Editing an antibody Fv against a Treponema VanZ-like domain-containing protein

Target sequence: MISEKFVTYSMRCMSIGIAVAIFLLSAQSKLPIPPSISFPGLDKLLHACAFSGLAFALSFWFSADAWSAKPLKYAMFVCCIAACYGVSDEIHQIFVPGRDASIYDWFADCTGAVLAVTFRVGLMKFRSR

Starting antibody: VH: QVQLVQSGAEVKKPGASVKVSCKASGYTYINYQINWVRQAPGQGLEWMGWILNLPGRTDYAQKVQGRVTMTADTSTSTAYMDLRSLRSDDTAVYYCARTRSYYGYSIMDVWGQGTTVTVSS VL: DIVMTQTPLSLSVTPGQPASISCKSSQSLLHYGYPGNLYWYLQKPGQPPQLLIYEGIMRFSGVPDRFSGSGSGTDFTLKISRVEAEDVGIYYCMQDKELPYTFGQGTKVEIK

Backbone model:
């Protein structure tokens, strides 16, 4: 009980922190990534990972009971919120020197969100059994 | 592919102004950062400034600050560099070059063909 | 302003032999502790500059693997493992750590 409330509030705070971090990183003209580890597609992977983290943390704004009762409904809500945030992030990047907006970045955002909510549903099913 | 096509050569007298255009073609995004770089005859490259065409934000090199104005027309995908109070040492080839994101890094990957501006009395 | 100093200013190379161009900056060009903020351009006769190396060490798309960038901090090197006739031109280093962006004086590479 206390542990579940602690996890819930920690994840809600983390969702805000991740959203702020995404905004701050998108505001920079160059990412703090060493060239030695860079490869084609790293940018898409980072988008997917960041939005997976965001969506997973966002999922804790809905109760465990809500997820158990209507997992597809809340998966759709979380993915929609993340997708909208992804659109706002791409619009923001239009105005940042040295950054480009890309539909493919948004596809990576959405992919990351879907993976996260799928993982959340899987955890709920595993724990109930 | 994005191409940058610049306006033609200009001959000007000292004290006049010149406005060089840089039109993007093959363009799929509405917002590019355009740098202006010049090269005097037999000399190296000198950065003059850049413009981000939305919302028209600029930064100029101190050497040309006060004499240069960079603008952009989003509807025609064209950037402009207006250099005023021309001097003979402004004789150069003027290049536009775009900056874009390339796997998370900023690069100047596409350059215009150059515009020769000759300032002589 | 960051001063970029290239050496040599001129280089004659026998075809198929290596070439090395040095670029030294008046200030560190490190980006979060790694070689960044440095670019190499080639300007072939009668052409605008073209990008070869970005972020100090990364080869741009379509650039042959005989070109390599190395160095960090203030000392950078462009190496051409086997110079070919199409490599003739003037090579420039450039920094984008701070405004104004600045270029080296250029190194003219010729075939003997």

The site on this VanZ-like protein draws on two stretches, Gln28 to Asp43 and Gln93 to Tyr104. Both mix loop and helix and carry nonpolar, polar and charged side chains. Antibody residues are marked VH or VL, and unmarked residues are the target's. Numbering is sequential along each chain. All structures here are modeled, so every binding effect is a prediction, not a measurement. The starting antibody, our first lead, cannot be placed reliably on the target.

1. Problem: Does methionine in place of VH Asn31, with leucine in place of VH Gln33, reduce affinity? Solution: Yes, predicted affinity decreases. Two CDR-H1 amides become nonpolar and give up side-chain hydrogen bonding, but without a reliable pose the cause remains open.

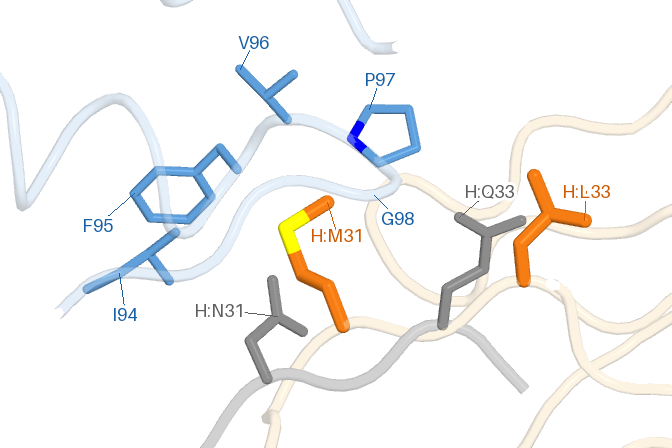
Methionine at VH 31 and leucine at VH 33 are orange, the old side chains gray, and target Ile94 to Gly98 blue. Only one of the repeated predictions is pictured each time, with dashes for its possible hydrogen bonds; a bond that most other predictions lack is treated as absent in the text.

2. Problem: Is binding compromised by valine in place of VH Thr99 and methionine in place of VH Arg100? Solution: No, predicted binding is about the same. CDR-H3 sheds a hydroxyl and a positive charge, yet the placement stays uncertain. The current lead stands.

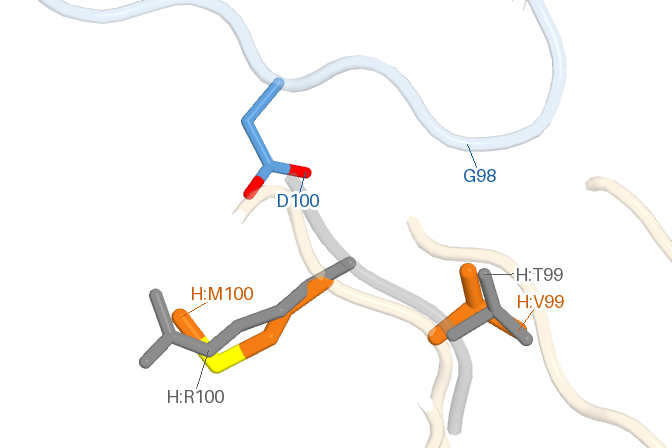
Valine at VH 99 and methionine at VH 100, with target Gly98 and Asp100.

3. Problem: With valine in place of VH Tyr105 and glutamate in place of VL Asp96, is affinity lost or gained? Solution: Neither, by prediction. CDR-H3 loses a ring and a CDR-L3 acid lengthens, with no dependable contacts to compare. Neither edit is kept.

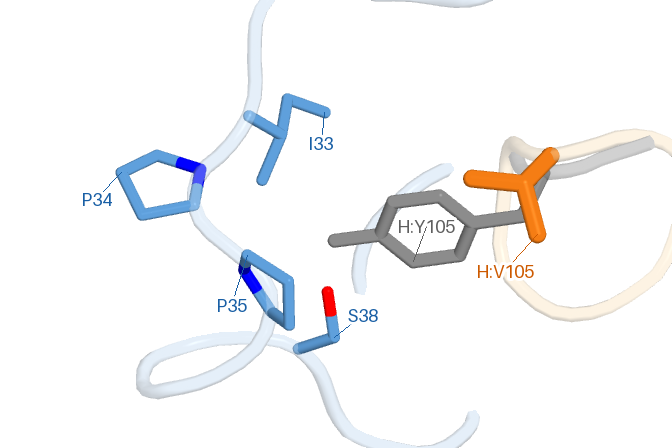
Valine at VH 105, with target Ile33 to Pro35 and Ser38.

4. Problem: What happens to binding with tyrosine in place of VH Gln33 and phenylalanine in place of VH Arg57? Solution: It is predicted to go down. Aromatic rings enter CDR-H1 and CDR-H2 together, and the complex is too uncertain to show why they fare poorly.

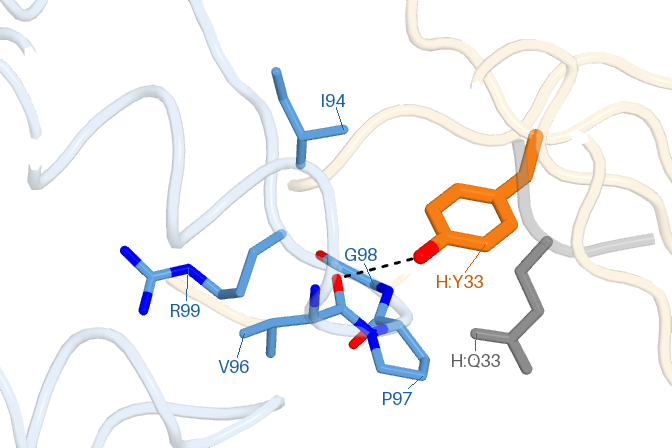
Tyrosine at VH 33, with target Ile94 and Val96 to Arg99.

5. Problem: Up, down or flat: how does binding respond to leucine in place of VH Gly104 and asparagine in place of VL Ile57? Solution: Down, as computed. CDR-H3 loses a flexible glycine and CDR-L2 a hydrophobic side chain. Either could matter, and no trustworthy pose separates them.

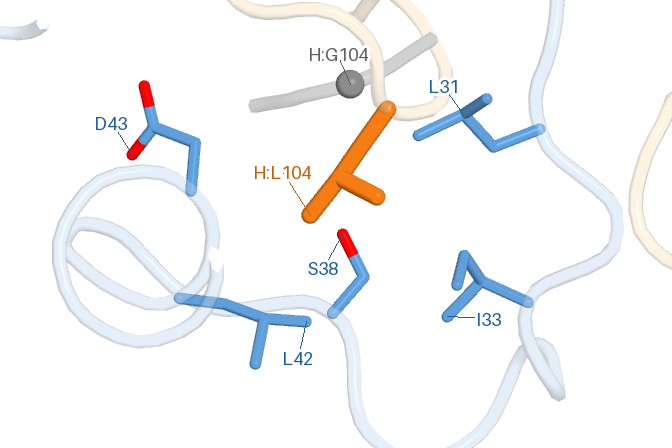
Leucine at VH 104, with target Leu31, Ile33, Ser38, Leu42 and Asp43.

6. Problem: Do glutamate in place of VH Gln33 and histidine in place of VH Ser106 reduce affinity? Solution: Yes, modeled affinity falls. CDR-H1 gains a negative charge and CDR-H3 a bulkier side chain, but the unsettled placement offers no explanation.

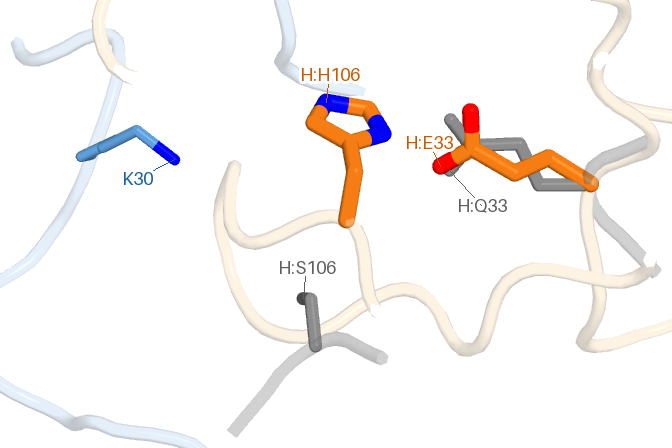
Glutamate at VH 33 and histidine at VH 106, with target Lys30 and the old binder overlaid on the new pose.

7. Problem: Does tyrosine in place of VH Gln33 compromise binding on its own? Solution: No, predicted binding holds roughly level, still without a reliable pose. This suggests that candidate 4 suffers from its phenylalanine at VH 57, or from the pairing. The starting antibody remains the current lead.

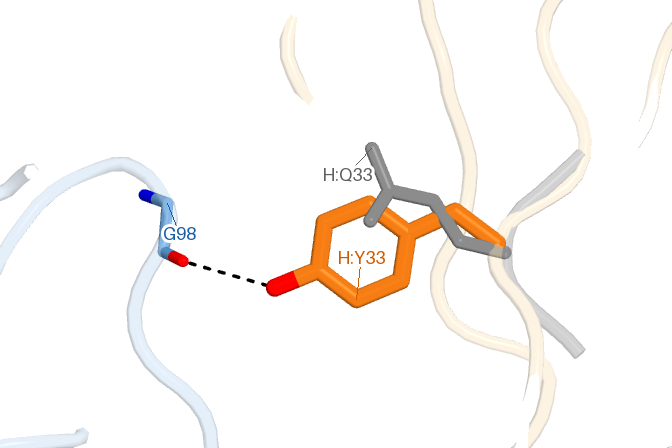
Tyrosine at VH 33, with target Gly98 and the old binder overlaid on the new pose.

8. Problem: Does alanine in place of VH Ile107 lose or gain affinity against the current lead? Solution: It loses predicted affinity. The larger side chain may help support CDR-H3, though there are no firm contacts to account for the result.

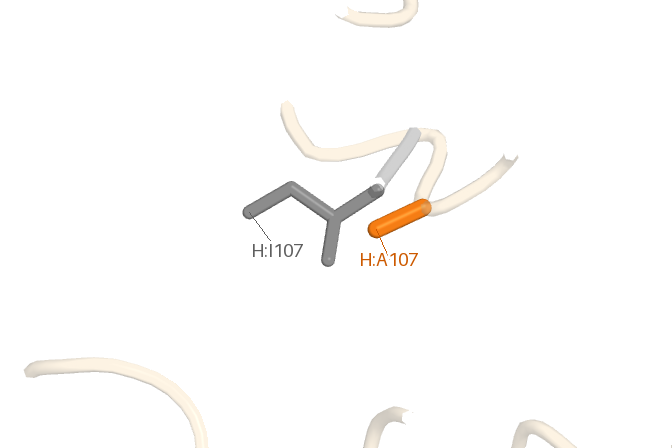
Alanine at VH 107, with the old binder overlaid on the new pose and no target residue near enough to draw.

9. Problem: What happens with serine in place of VH Tyr29 and histidine in place of VH Tyr105? Solution: Binding is predicted to go up. A credible pose now appears, in which VH His105 of CDR-H3 hydrogen-bonds to Ser38 and VH Ser29 of CDR-H1 grazes Asp100 and Ala101. The new bond may help, as may the reduced bulk in CDR-H1, but their effects cannot be separated. This candidate becomes the current lead.

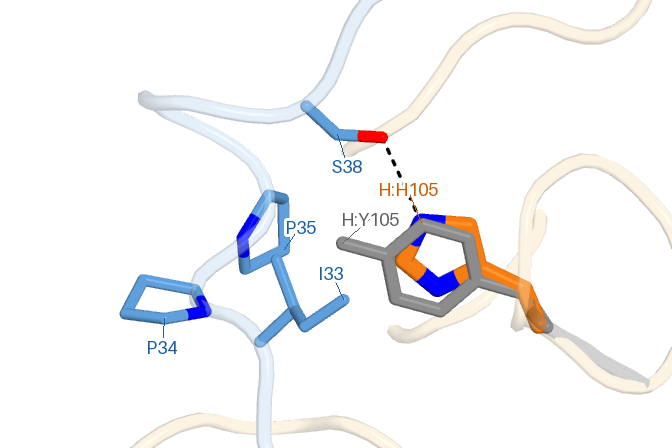
Histidine at VH 105, with target Ile33 to Pro35 and Ser38.

10. Problem: Up, down or flat: where does binding go with leucine in place of VH Arg57 and phenylalanine in place of VH His105? Solution: Up, by prediction. VH 105 trades its hydrogen bond to Ser38 for packing against Lys30, Ile33 and Pro35, whose hydrocarbon portions plausibly suit a nonpolar ring. In CDR-H2, the arginine only brushes Phe95 and Pro97, and the leucine only Phe95. Elsewhere, VH Leu52 settles against Phe95, VH Tyr103 meets Phe39, and VL His31 hydrogen-bonds to the Leu31 backbone. VL Tyr34 loses its contact with Pro35, and VL Gly36 its backbone bond to Lys30. Neither edit can take sole credit, and both pass into the current lead.

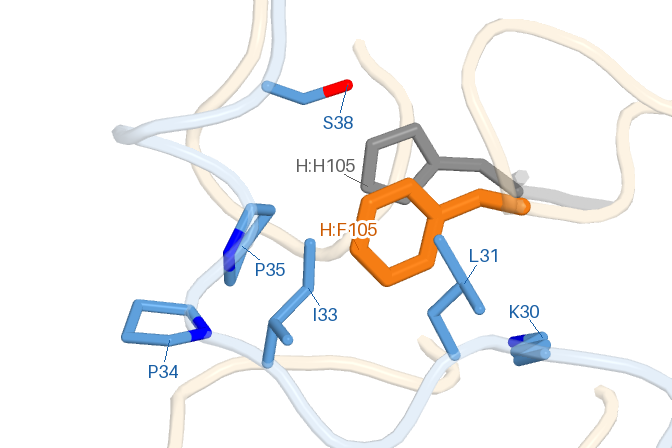
Phenylalanine at VH 105, with target Lys30, Leu31, Ile33 to Pro35 and Ser38.

11. Problem: Does glutamate in place of VH Leu52 reduce affinity? Solution: Yes, predicted affinity drops sharply. This CDR-H2 leucine rests against Phe95 and Pro97, whereas the glutamate candidate has no dependable pose. A carboxylate probably pays heavily for leaving water to face a nonpolar patch.

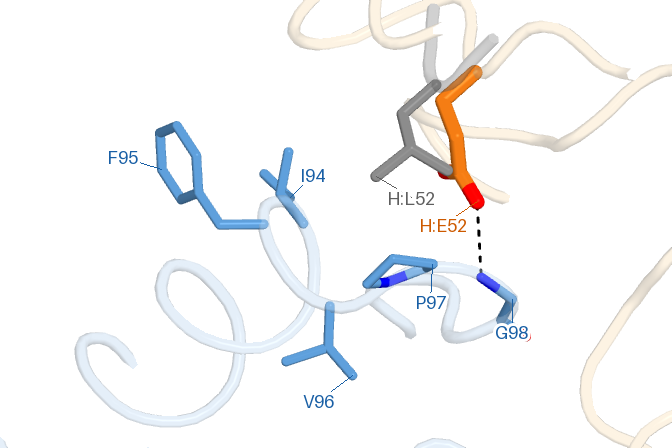
Glutamate at VH 52, with target Ile94 to Gly98.

12. Problem: Is binding compromised by lysine in place of VH Gly104? Solution: Yes, severely so in the prediction. The CDR-H3 glycine makes a backbone-to-backbone hydrogen bond with Leu31. Lysine instead presses against Leu31 and Asp43 and brings its positive charge close to Arg99. VH Phe105 leaves Lys30 and Ile33 for Ser38, VH Ser101 changes how it bonds to Gly98, and VL Tyr34 gains a bond to the Ile33 backbone. Crowding, repulsion and the lost backbone pairing likely outweigh the additions.

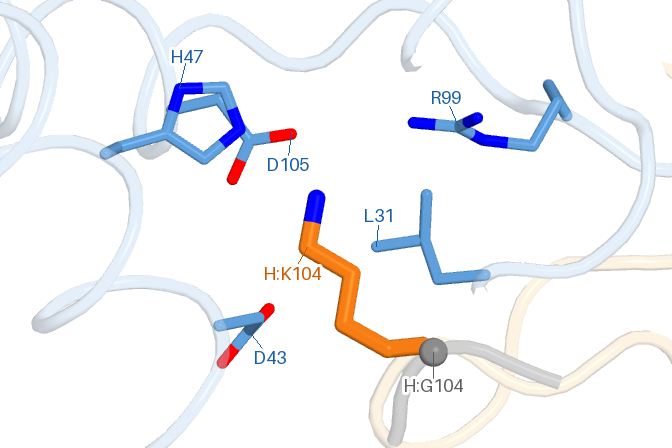
Lysine at VH 104, with target Leu31, Asp43, His47, Arg99 and Asp105.

13. Problem: With glycine in place of VH Tyr103, is affinity lost or gained? Solution: It is gained, as modeled. The tyrosine's packing against Phe39 and Pro40 disappears, but the backbone hydrogen bond to Ser38 survives. Its CDR-H3 neighbors pick up contacts: VH Tyr102 with Pro40, VH Phe105 with Ser38, and VH Ser106 through a hydrogen bond to the Gly98 backbone. Glycine may let the loop seat better, offsetting packing lost between VH Gln33 and Pro97 and between VH Leu52 and Phe95. The edit joins the current lead.

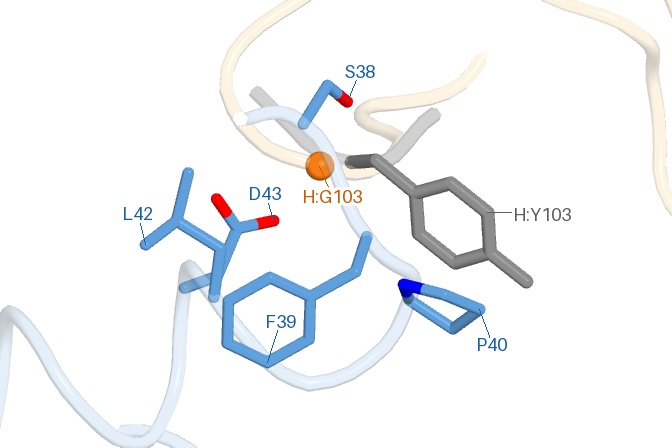
Glycine at VH 103, with target Ser38 to Pro40, Leu42 and Asp43.

14. Problem: What happens with tryptophan in place of VH Phe105 and asparagine in place of VL Tyr54? Solution: Binding is expected to fall steeply. In the current lead, the phenylalanine nestles among Lys30, Ile33, Pro35 and Ser38, while the framework tyrosine touches and hydrogen-bonds to Ser38. The candidate cannot be placed with confidence. Tryptophan may be too large, asparagine too short, or both.

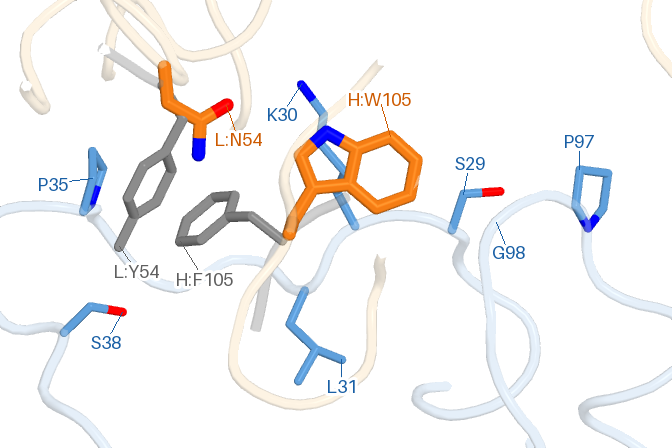
Tryptophan at VH 105 and asparagine at VL 54, with target residues including Lys30, Pro35 and Ser38.

15. Problem: Up, down or flat: how do isoleucine in place of VL Tyr32 and tyrosine in place of VL Glu55 affect binding? Solution: Far down, by prediction. In CDR-L1, isoleucine keeps the Pro32 contact and adds Ile33, but drops the hydrogen bond to Gln28. In CDR-L2, tyrosine keeps Pro35 and bonds to the Ile33 backbone, but forfeits the salt bridge to Lys30. Packing also lapses between VH Phe105 and Pro35, VL Tyr54 and Ser38, and VL Ile57 and Ser36, although VH Leu52 regains Phe95 and VL Gly36 its bond to Lys30. The lost charge pair is a plausible cause, but neither edit is tested alone.

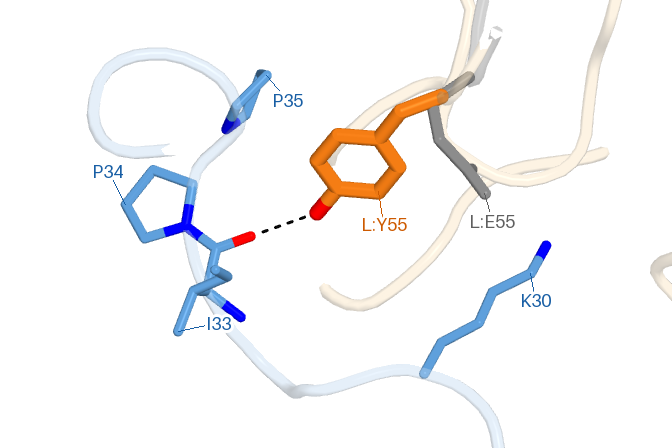
Tyrosine at VL 55, with target Lys30 and Ile33 to Pro35.

The best design is candidate 13, which carries VH Ser29, VH Leu57, VH Gly103 and VH Phe105 with an unchanged VL. Its predicted binding is far better than the starting antibody's, and its interface is modeled with moderate confidence.

Final sequence: VH: QVQLVQSGAEVKKPGASVKVSCKASGYTSINYQINWVRQAPGQGLEWMGWILNLPGLTDYAQKVQGRVTMTADTSTSTAYMDLRSLRSDDTAVYYCARTRSYGGFSIMDVWGQGTTVTVSS VL: DIVMTQTPLSLSVTPGQPASISCKSSQSLLHYGYPGNLYWYLQKPGQPPQLLIYEGIMRFSGVPDRFSGSGSGTDFTLKISRVEAEDVGIYYCMQDKELPYTFGQGTKVEIK

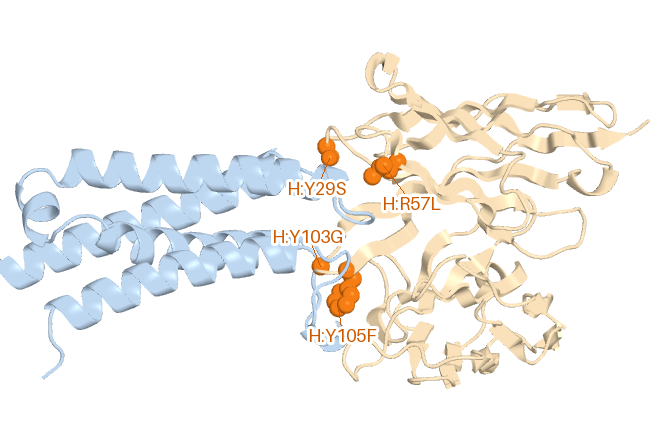
The whole final complex, with the target pale blue, the binder pale orange, and side chains that differ from the start as orange spheres.

What does this target want from a binder? The predictions favor a CDR-H3 that approaches closely with its backbone: glycines at VH 103 and 104, which between them bond to Ser38, Leu31 and Asp43, followed by phenylalanine at VH 105 against Lys30, Ile33 and Pro35. They also favor a nonpolar side chain at VH 52, which joins VH Trp50, VH Leu54 and VH Pro55 in covering Ile94, Phe95 and Pro97.

Polar groups complete the modeled interface, though their individual worth is less certain. The acids VL Glu55 and VL Asp96 pair with Lys30, VL Tyr32 and VL Tyr54 hydrogen-bond to Gln28 and Ser38 respectively, and VH Asn31, VH Gln33 and VH Ser106 bond to the target's backbone between Gly98 and Ala101.

The predictions argue most directly against glutamate at VH 52, lysine at VH 104 and, in the starting antibody, alanine at VH 107. Paired edits also caution against enlarging the ring at VH 105 or removing the VL partners of Gln28, Lys30 and Ser38.